Q: What is the target, and where does the binder sit on it? Here are the sequences.

Target: MWRVGKWLRVATLNGRNLEARSEMMLAALYGGVALANAGVTACHALAYPLGGMFGVPHGTANALLLPHVARWNALASPARFAQAASLLGYVQEEGVPDHVAAMFCSEALDDLVNDLGLPAMLQDLKVGIGEENLEEMATKAMGVSRPMENNPRVMTKNDCIKIYREAMM

Starting binder: MSPKTRERLSILYPIDSMSVEEALQRMRDLLEEVAAEAEDDPDDREAIRLAKTLRALIDAYAELHA

Co-folded model of the target and the binder:
Amino acid sequence: MWRVGKWLRVATLNGRNLEARSEMMLAALYGGVALANAGVTACHALAYPLGGMFGVPHGTANALLLPHVARWNALASPARFAQAASLLGYVQEEGVPDHVAAMFCSEALDDLVNDLGLPAMLQDLKVGIGEENLEEMATKAMGVSRPMENNPRVMTKNDCIKIYREAMM
Amino acid sequence: MSPKTRERLSILYPIDSMSVEEALQRMRDLLEEVAAEAEDDPDDREAIRLAKTLRALIDAYAELHA
């Protein structure tokens, strides 16, 4: 609840385009809900070790990882990710094929994270996450069975490591 | 997303009419170019981000058509 209020405060402080920024945040929230339905459930599993090992709040961990999981899953459900990109305002041309439009989704989410001033990289959390932690994190994430089973793309421990490593760049 | 990045991704618009090998080659060729840009300028967040996108999509596309 007051996490939404924080985002609205940031938009209000940038005041010149308050109505436009409010609409952008609402479109992003609808896109996030569409992504939850379109298959970013591995994000919940990947976020778990950030809380358990490093004390990162679950919402902070999910928001950081969401663009990376969306990127990983896009071609497994291209129509659903293309729809999410459209809801985020990133598909404005007619005739963009779903495979290409799905690629715009992670770009939209990366921009949203930056626009909201949220941490974009694992190092930005300043909790000491480094390369040496990634195998244990991936092992713990793979133990979160239901979010991994519901993900549209089959996840392995090595896939988790690749996603975490992408989030460190 | 910049107009430059949108135009670069348009090389994949005919993906349904090209072979899997051609699609992957276009993605890899673009990745090589974008990765070089990211290496040359570590503050080029757009290039870094596009390289992440291309790496993930090459991996997914190859797996789906393996």
């Amino acid at each position: 609840m007051w996490r939404v209020g924080k985002w609205l405060r940031v938009a209000t402080l940038n005041g010149r385009n308050l109505e436009a920024r409010s609409e952008m945040m609402l479109a992003a929230l609808y896109g996030g809900v569409a992504l939850a339905n379109a298959g970013v459930t591995a994000c919940h599993a990947l976020a778990y070790p950030l809380g358990g090992m490093f004390g990162v709040p679950h919402g902070t961990a999910n928001a950081l990882l969401l663009p990376h999981v969306a990127r990983w899953n896009a071609l497994a459900s291209p129509a659903r990710f293309a729809q999410a990109a459209s809801l985020l305002g990133y598909v404005q041309e007619e005739g963009v094929p779903d495979h290409v439009a799905a690629m715009f989704c992670s770009e939209a989410l990366d921009d949203l994270v930056n626009d909201l001033g949220l941490p974009a990289m694992l190092q930005d959390l300043k909790v000491g996450i480094g390369e040496e932690n990634l195998e244990e994190m991936a092992t713990k994430a793979m133990g979160v069975s239901r979010p991994m089973e519901n993900n549209p793309r089959v996840m392995t421990k090595n896939d988790c490591i690749k996603i975490y490593r992408e989030a460190m760049m | 997303m910049s107009p430059k990045t949108r135009e670069r991704l348009s090389i994949l618009y005919p993906i349904d009419s090209m072979s899997v090998e051609e699609a992957l080659q276009r993605m890899r060729d673009l990745l090589e170019e974008v990765a070089a840009e990211a290496e040359d300028d570590p503050d080029d967040r757009e290039a870094i981000r596009l390289a992440k996108t291309l790496r993930a999509l090459i991996d997914a596309y190859a797996e789906l058509h393996a």

A: The target is an iron-containing alcohol dehydrogenase from Synergistota. Its site spans helices and loops, with nonpolar residues such as Leu75, Val100 and Phe104 among charged ones such as Arg71, Glu107 and Arg153. The 66-residue minibinder meets it mainly through its first and third helices. All structures and binding effects here are computed predictions, not measurements. Each candidate is compared with the reference, the best design so far.

Q: What comes of histidine in place of Met1, with aspartate in place of Thr53?

A: That candidate ranks far worse, with no reliable placement on the target. In the reference, Met1 lies against the target's Tyr90, Phe104 and Glu107, while Thr53 hydrogen-bonds to its Arg71 and Glu107. Aspartate may be repelled by that glutamate, but the two substitutions cannot be separated.

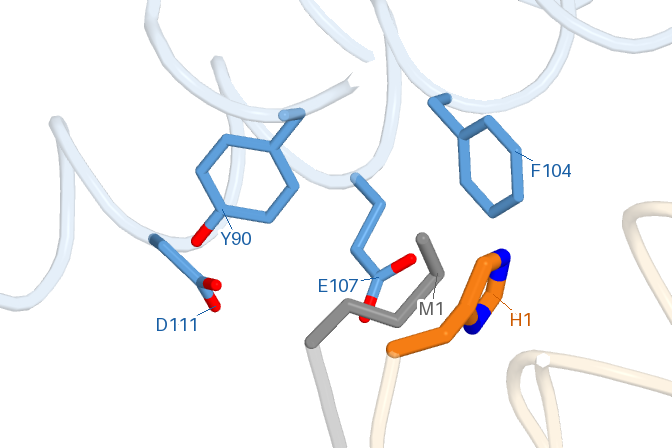
Histidine (orange) in place of binder Met1 (gray), with target Tyr90, Phe104, Glu107 and Asp111 in blue. Dashes in these pictures mark polar contacts in a single prediction; only those that persist from model to model count as bonds in the text.

Q: And valine in place of Tyr13, in the first helix?

A: It ranks worse, and its pose is uncertain. Tyrosine covers the target's Val96, Pro97 and Val100 and hydrogen-bonds to its Glu93. Valine probably falls short of that patch, and it has no polar group to offer.

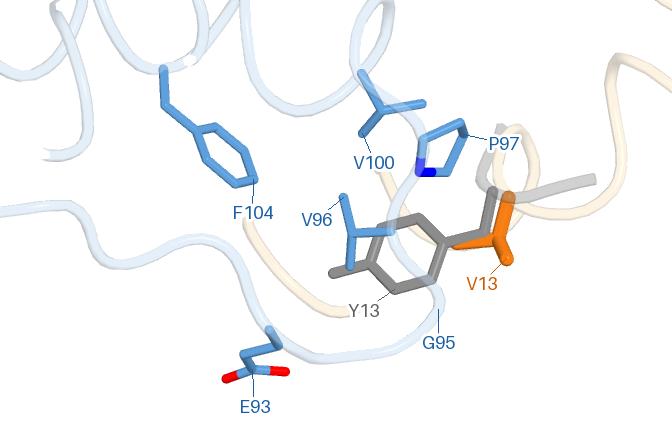
Valine in place of Tyr13, near target Glu93, Val96, Pro97 and Val100.

Q: How about phenylalanine in place of Met1 and tyrosine in place of Asp59?

A: The pair ranks worse. Phe1 keeps the target's Phe104 and Glu107 but loses its Tyr90 and Asp111. In the third helix, Tyr59 stays on target Trp72, exchanging salt bridges with Arg153 and Lys162 for a hydrogen bond to Asp159. Either loss could matter.

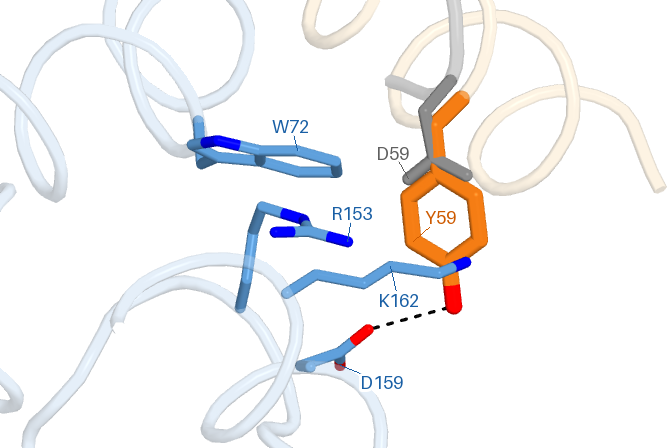
Tyrosine in place of Asp59, near target Trp72, Arg153, Asp159 and Lys162.

Q: What about proline in place of Lys52, with histidine in place of Glu63?

A: This ranks far worse and yields no dependable pose. Lys52 rests against the target's Arg71, Glu166 and Met169, and Glu63 pairs with its Arg153. Proline probably distorts the third helix, while histidine removes the negative charge needed for that pairing.

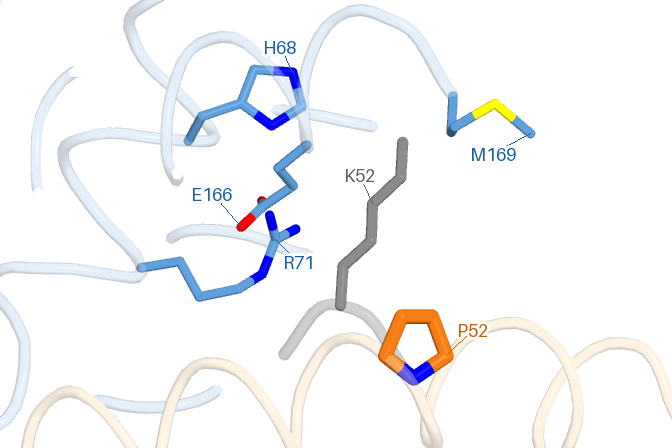
Proline in place of Lys52, near target His68, Arg71, Glu166 and Met169.

Q: Tryptophan in place of Leu57 and glycine in place of Asp59?

A: They rank about level with the reference, which stays. Trp57 retains leucine's contacts with target Leu75 and Met103 and adds His99 and Val100, while Gly59 gives up both salt bridges. A gain may be offsetting a loss.

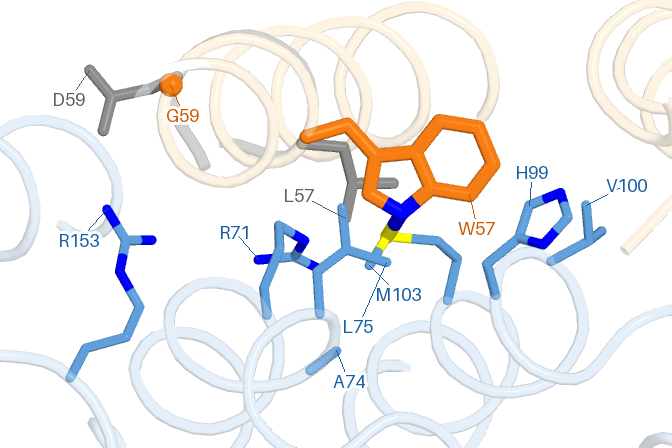
Tryptophan in place of Leu57 and glycine in place of Asp59, near target Leu75, His99, Met103 and Arg153.

Q: What happens with asparagine in place of Leu50 and isoleucine in place of Arg55?

A: The candidate ranks far worse and cannot be placed with confidence. Leu50 only grazes target Glu107, and Arg55 target Met169, so the contacts do not explain it. Both new residues are less suited to helices, which might unsettle the binder itself.

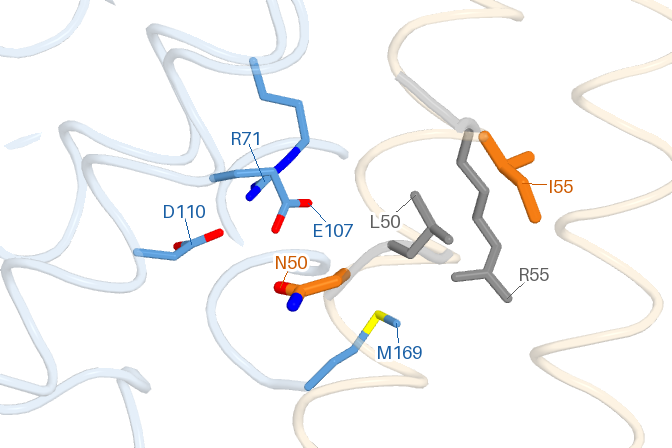
Asparagine in place of Leu50 and isoleucine in place of Arg55, overlaid on the reference pose near target Glu107 and Met169.

Q: And tryptophan in place of Asp59?

A: It ranks worse. The ring lies against the target's Trp72 and Lys162, but the salt bridges to its Arg153 and Lys162 disappear, and binder Lys52 loses some packing. Aromatic bulk seems a poor exchange for a small acid beside these positive charges.

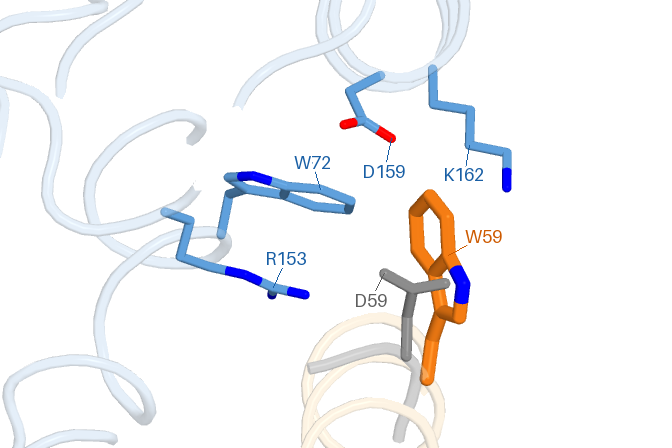
Tryptophan in place of Asp59, near target Trp72, Arg153 and Lys162.

Q: How does leucine in place of Met1 fare with phenylalanine in place of Arg49?

A: Together they rank far worse, leaving the pose unresolved. Arg49, in the third helix, forms salt bridges with the target's Glu107, Asp110 and Asp111. A nonpolar ring plausibly suits that acidic cluster badly, though branched leucine may also fit less well than flexible Met1.

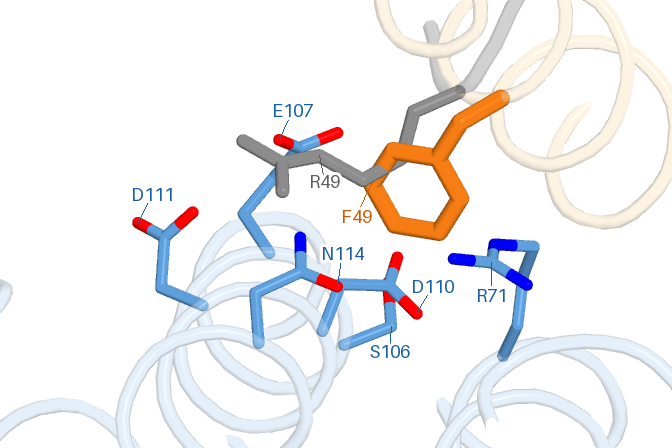
Phenylalanine in place of Arg49, overlaid on the reference pose near target Glu107, Asp110 and Asp111.

Q: Tyrosine in place of Leu12, with asparagine in place of Asp59?

A: That ranks far worse, without a trustworthy pose. Leu12, in the first helix, just brushes target Val100, so a ring might crowd the spot. Asparagine keeps the shape of Asp59 but not the charge behind its salt bridges. Neither effect is isolated.

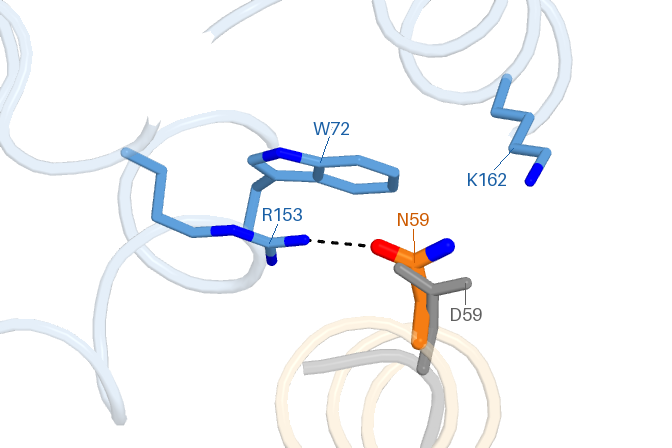
Asparagine in place of Asp59, near target Trp72, Arg153 and Lys162.

Q: What about isoleucine in place of both Met1 and Leu50?

A: The result ranks far worse, and no clear pose emerges. Isoleucine branches close to the backbone and may not reproduce the fit of Met1 against target Tyr90 and Phe104. Leu50 hardly meets the target, but could support the binder's fold.

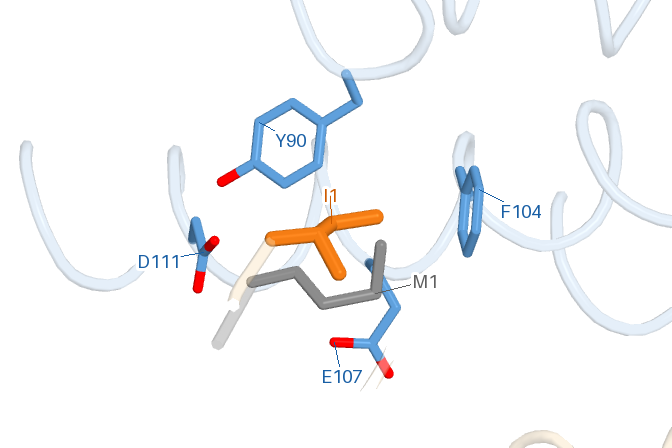
Isoleucine in place of Met1, near target Tyr90, Phe104 and Glu107.

Q: And glycine in place of Arg49, with isoleucine in place of Ala56?

A: This candidate also ranks far worse, its placement uncertain. Glycine removes the side chain that reaches the target's acidic cluster. Ala56 sits against target Arg71, where isoleucine may be too bulky.

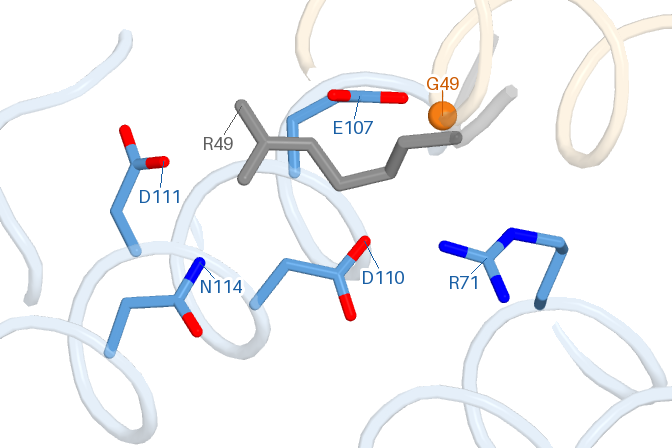
Glycine in place of Arg49, near target Glu107, Asp110 and Asp111.

Q: What does phenylalanine in place of Tyr61 do?

A: It ranks far worse, with no reliable pose. Tyr61, late in the third helix, leans on target Leu75, which phenylalanine should manage too. The hydroxyl appears to matter, but the contacts do not show why.

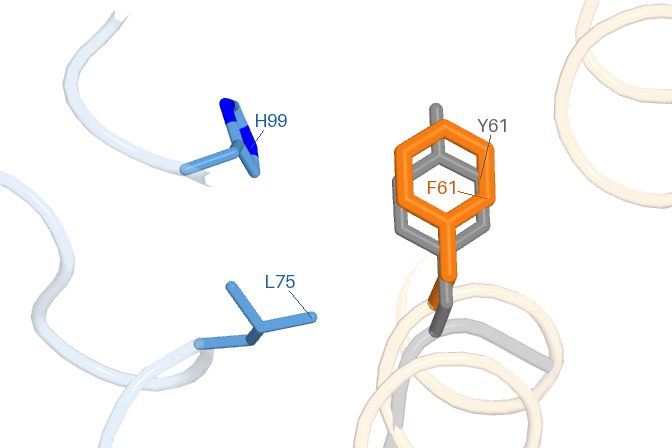
Phenylalanine in place of Tyr61, near target Leu75 and His99.

Q: How about tyrosine in place of Leu9 and asparagine in place of Arg49?

A: The pair ranks far better, and both substitutions enter the reference. In the first helix, Leu9 touches only target Phe104, whereas Tyr9 spreads across Val100, Met103, Phe104 and Glu107 and hydrogen-bonds to that glutamate. A ring with a polar tip seems well matched to a nonpolar patch with an acidic edge. Asn49 loses arginine's salt bridges but stays against target Asp110, and binder Asp59 loses its bridge to target Lys162. The new contacts suggest a role for tyrosine, but credit belongs to the pair.

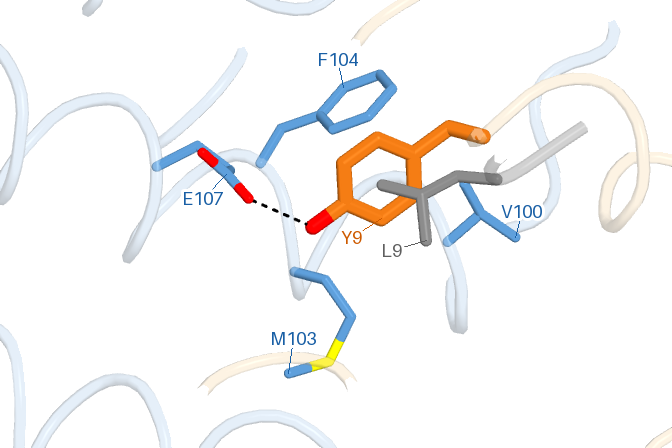
Tyrosine in place of Leu9, near target Val100, Met103, Phe104 and Glu107.

Q: And glutamine in place of Leu64?

A: It ranks better and is carried forward. At the end of the third helix, nonpolar contact with target Leu75 gives way to a hydrogen bond with that residue's backbone. An amide may suit this edge of the interface, even though binder Asp59 loses its bridge to target Arg153.

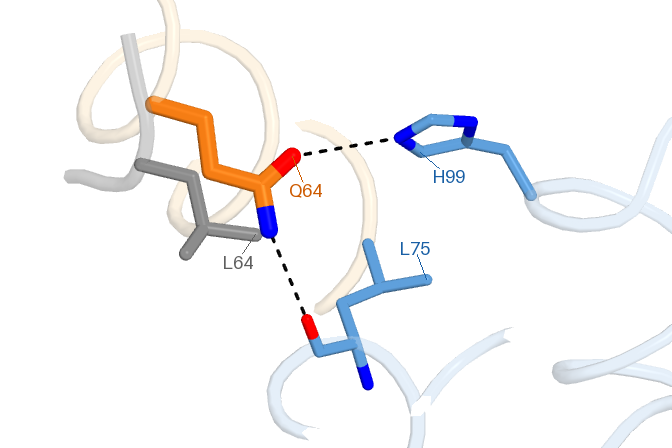
Glutamine in place of Leu64, near target Leu75 and His99.

Q: What follows from methionine in place of Tyr9 and arginine in place of Lys52?

A: That candidate ranks worse. Met9 keeps only target Phe104, losing the wider packing and the hydrogen bond. Arg52 bonds to the backbone of target Glu166 but lets go of His68 and Met169. This fits a useful role for Tyr9, although arginine may share the blame.

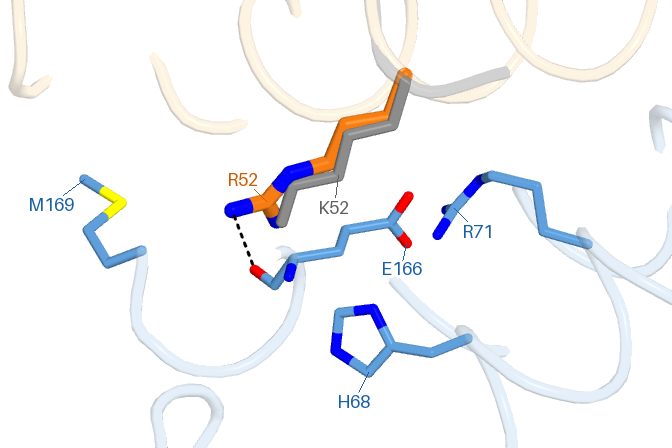
Arginine in place of Lys52, near target His68, Arg71, Glu166 and Met169.

Q: Leucine in place of Ile15, with serine in place of Thr53?

A: They rank better, and the reference takes both. In the loop after the first helix, Leu15 meets target His99, whereas Ile15 in the outgoing reference meets Pro97. Ser53 keeps the hydrogen bond to target Arg71 while leaving Met103. The backbones of binder Leu12 and Tyr13 also gain bonds to target His99, and binder Arg55 pairs with target Glu166. The binder may settle slightly differently, through either substitution.

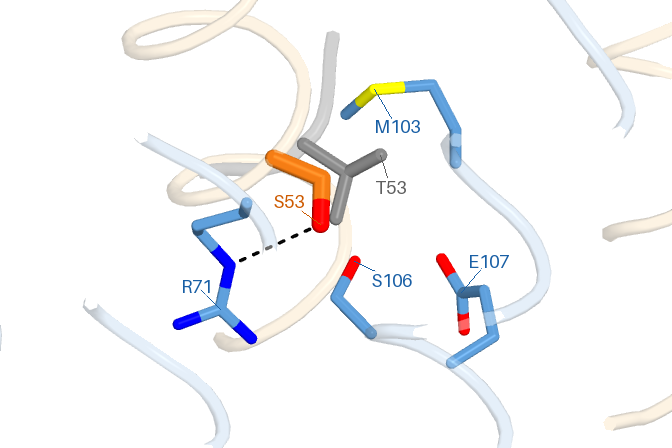
Serine in place of Thr53, near target Arg71, Met103 and Glu107.

Q: What about phenylalanine in place of Tyr13?

A: It ranks worse. The ring still covers the target's Val96, Pro97 and Val100, but the hydrogen bond to its Glu93 goes, as do the backbone bonds to its His99. Together with the valine result, this suggests that the position needs the hydroxyl as well as the packing.

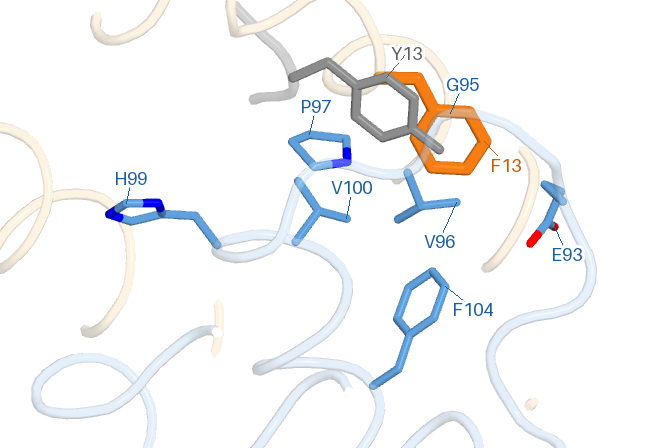
Phenylalanine in place of Tyr13, near target Glu93, Val96, Pro97 and His99.

Q: And glycine in place of Asn49?

A: This ranks far worse. Contact with target Asp110 vanishes, and glycine only skims Arg71 and Glu107. Binder Met1 and Arg6 lose contacts too. A side chain here may steady both the helix and the neighbouring interface.

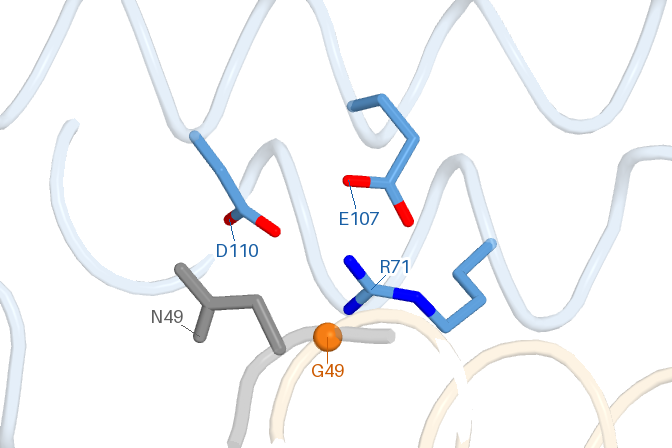
Glycine in place of Asn49, near target Arg71, Glu107 and Asp110.

Q: Which design is best overall?

A: The one carrying Tyr9, Leu15, Asn49, Ser53 and Gln64. It ranks far better than the start, and its interface is predicted with confidence.

Its sequence: MSPKTRERYSILYPLDSMSVEEALQRMRDLLEEVAAEAEDDPDDREAINLAKSLRALIDAYAEQHA

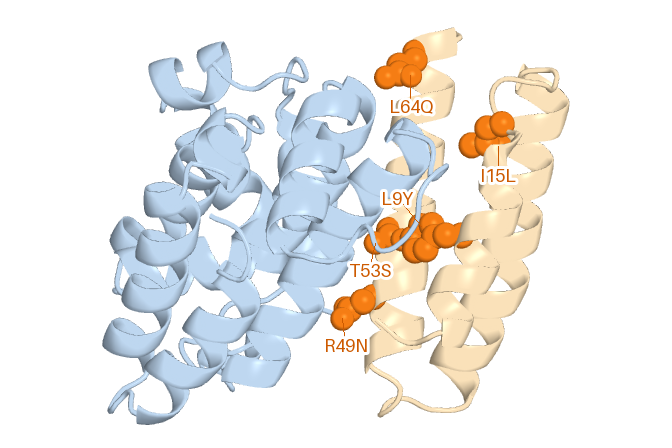
The final complex, with the target pale blue, the binder pale orange and side chains that differ from the start as orange spheres.

Q: So what does this target want from a binder?

A: The predictions favor tyrosines at binder positions 9 and 13, covering the nonpolar surface around target Val100 while hydrogen-bonding to its Glu107 and Glu93. Binder Met1 and Leu15 flank them. Along the third helix, they favor polar Asn49 against target Asp110, a small hydroxyl-bearing residue at 53 for target Arg71, and Lys52 reaching target Met169. The binder's acidic Asp59 and Glu63 face the target's Arg153 and Lys162, with both Asp59 bridges present again in the final model. Binder Leu57, Tyr61 and Gln64 gather around target Leu75.

Single substitutions argue against removing the hydroxyl from Tyr13 or Tyr61, and against glycine at 49 or tryptophan at 59. Replacing Met1 or Leu50, or putting proline at 52 or aspartate at 53, also looks unfavorable for predicted binding, though that evidence comes only from paired substitutions.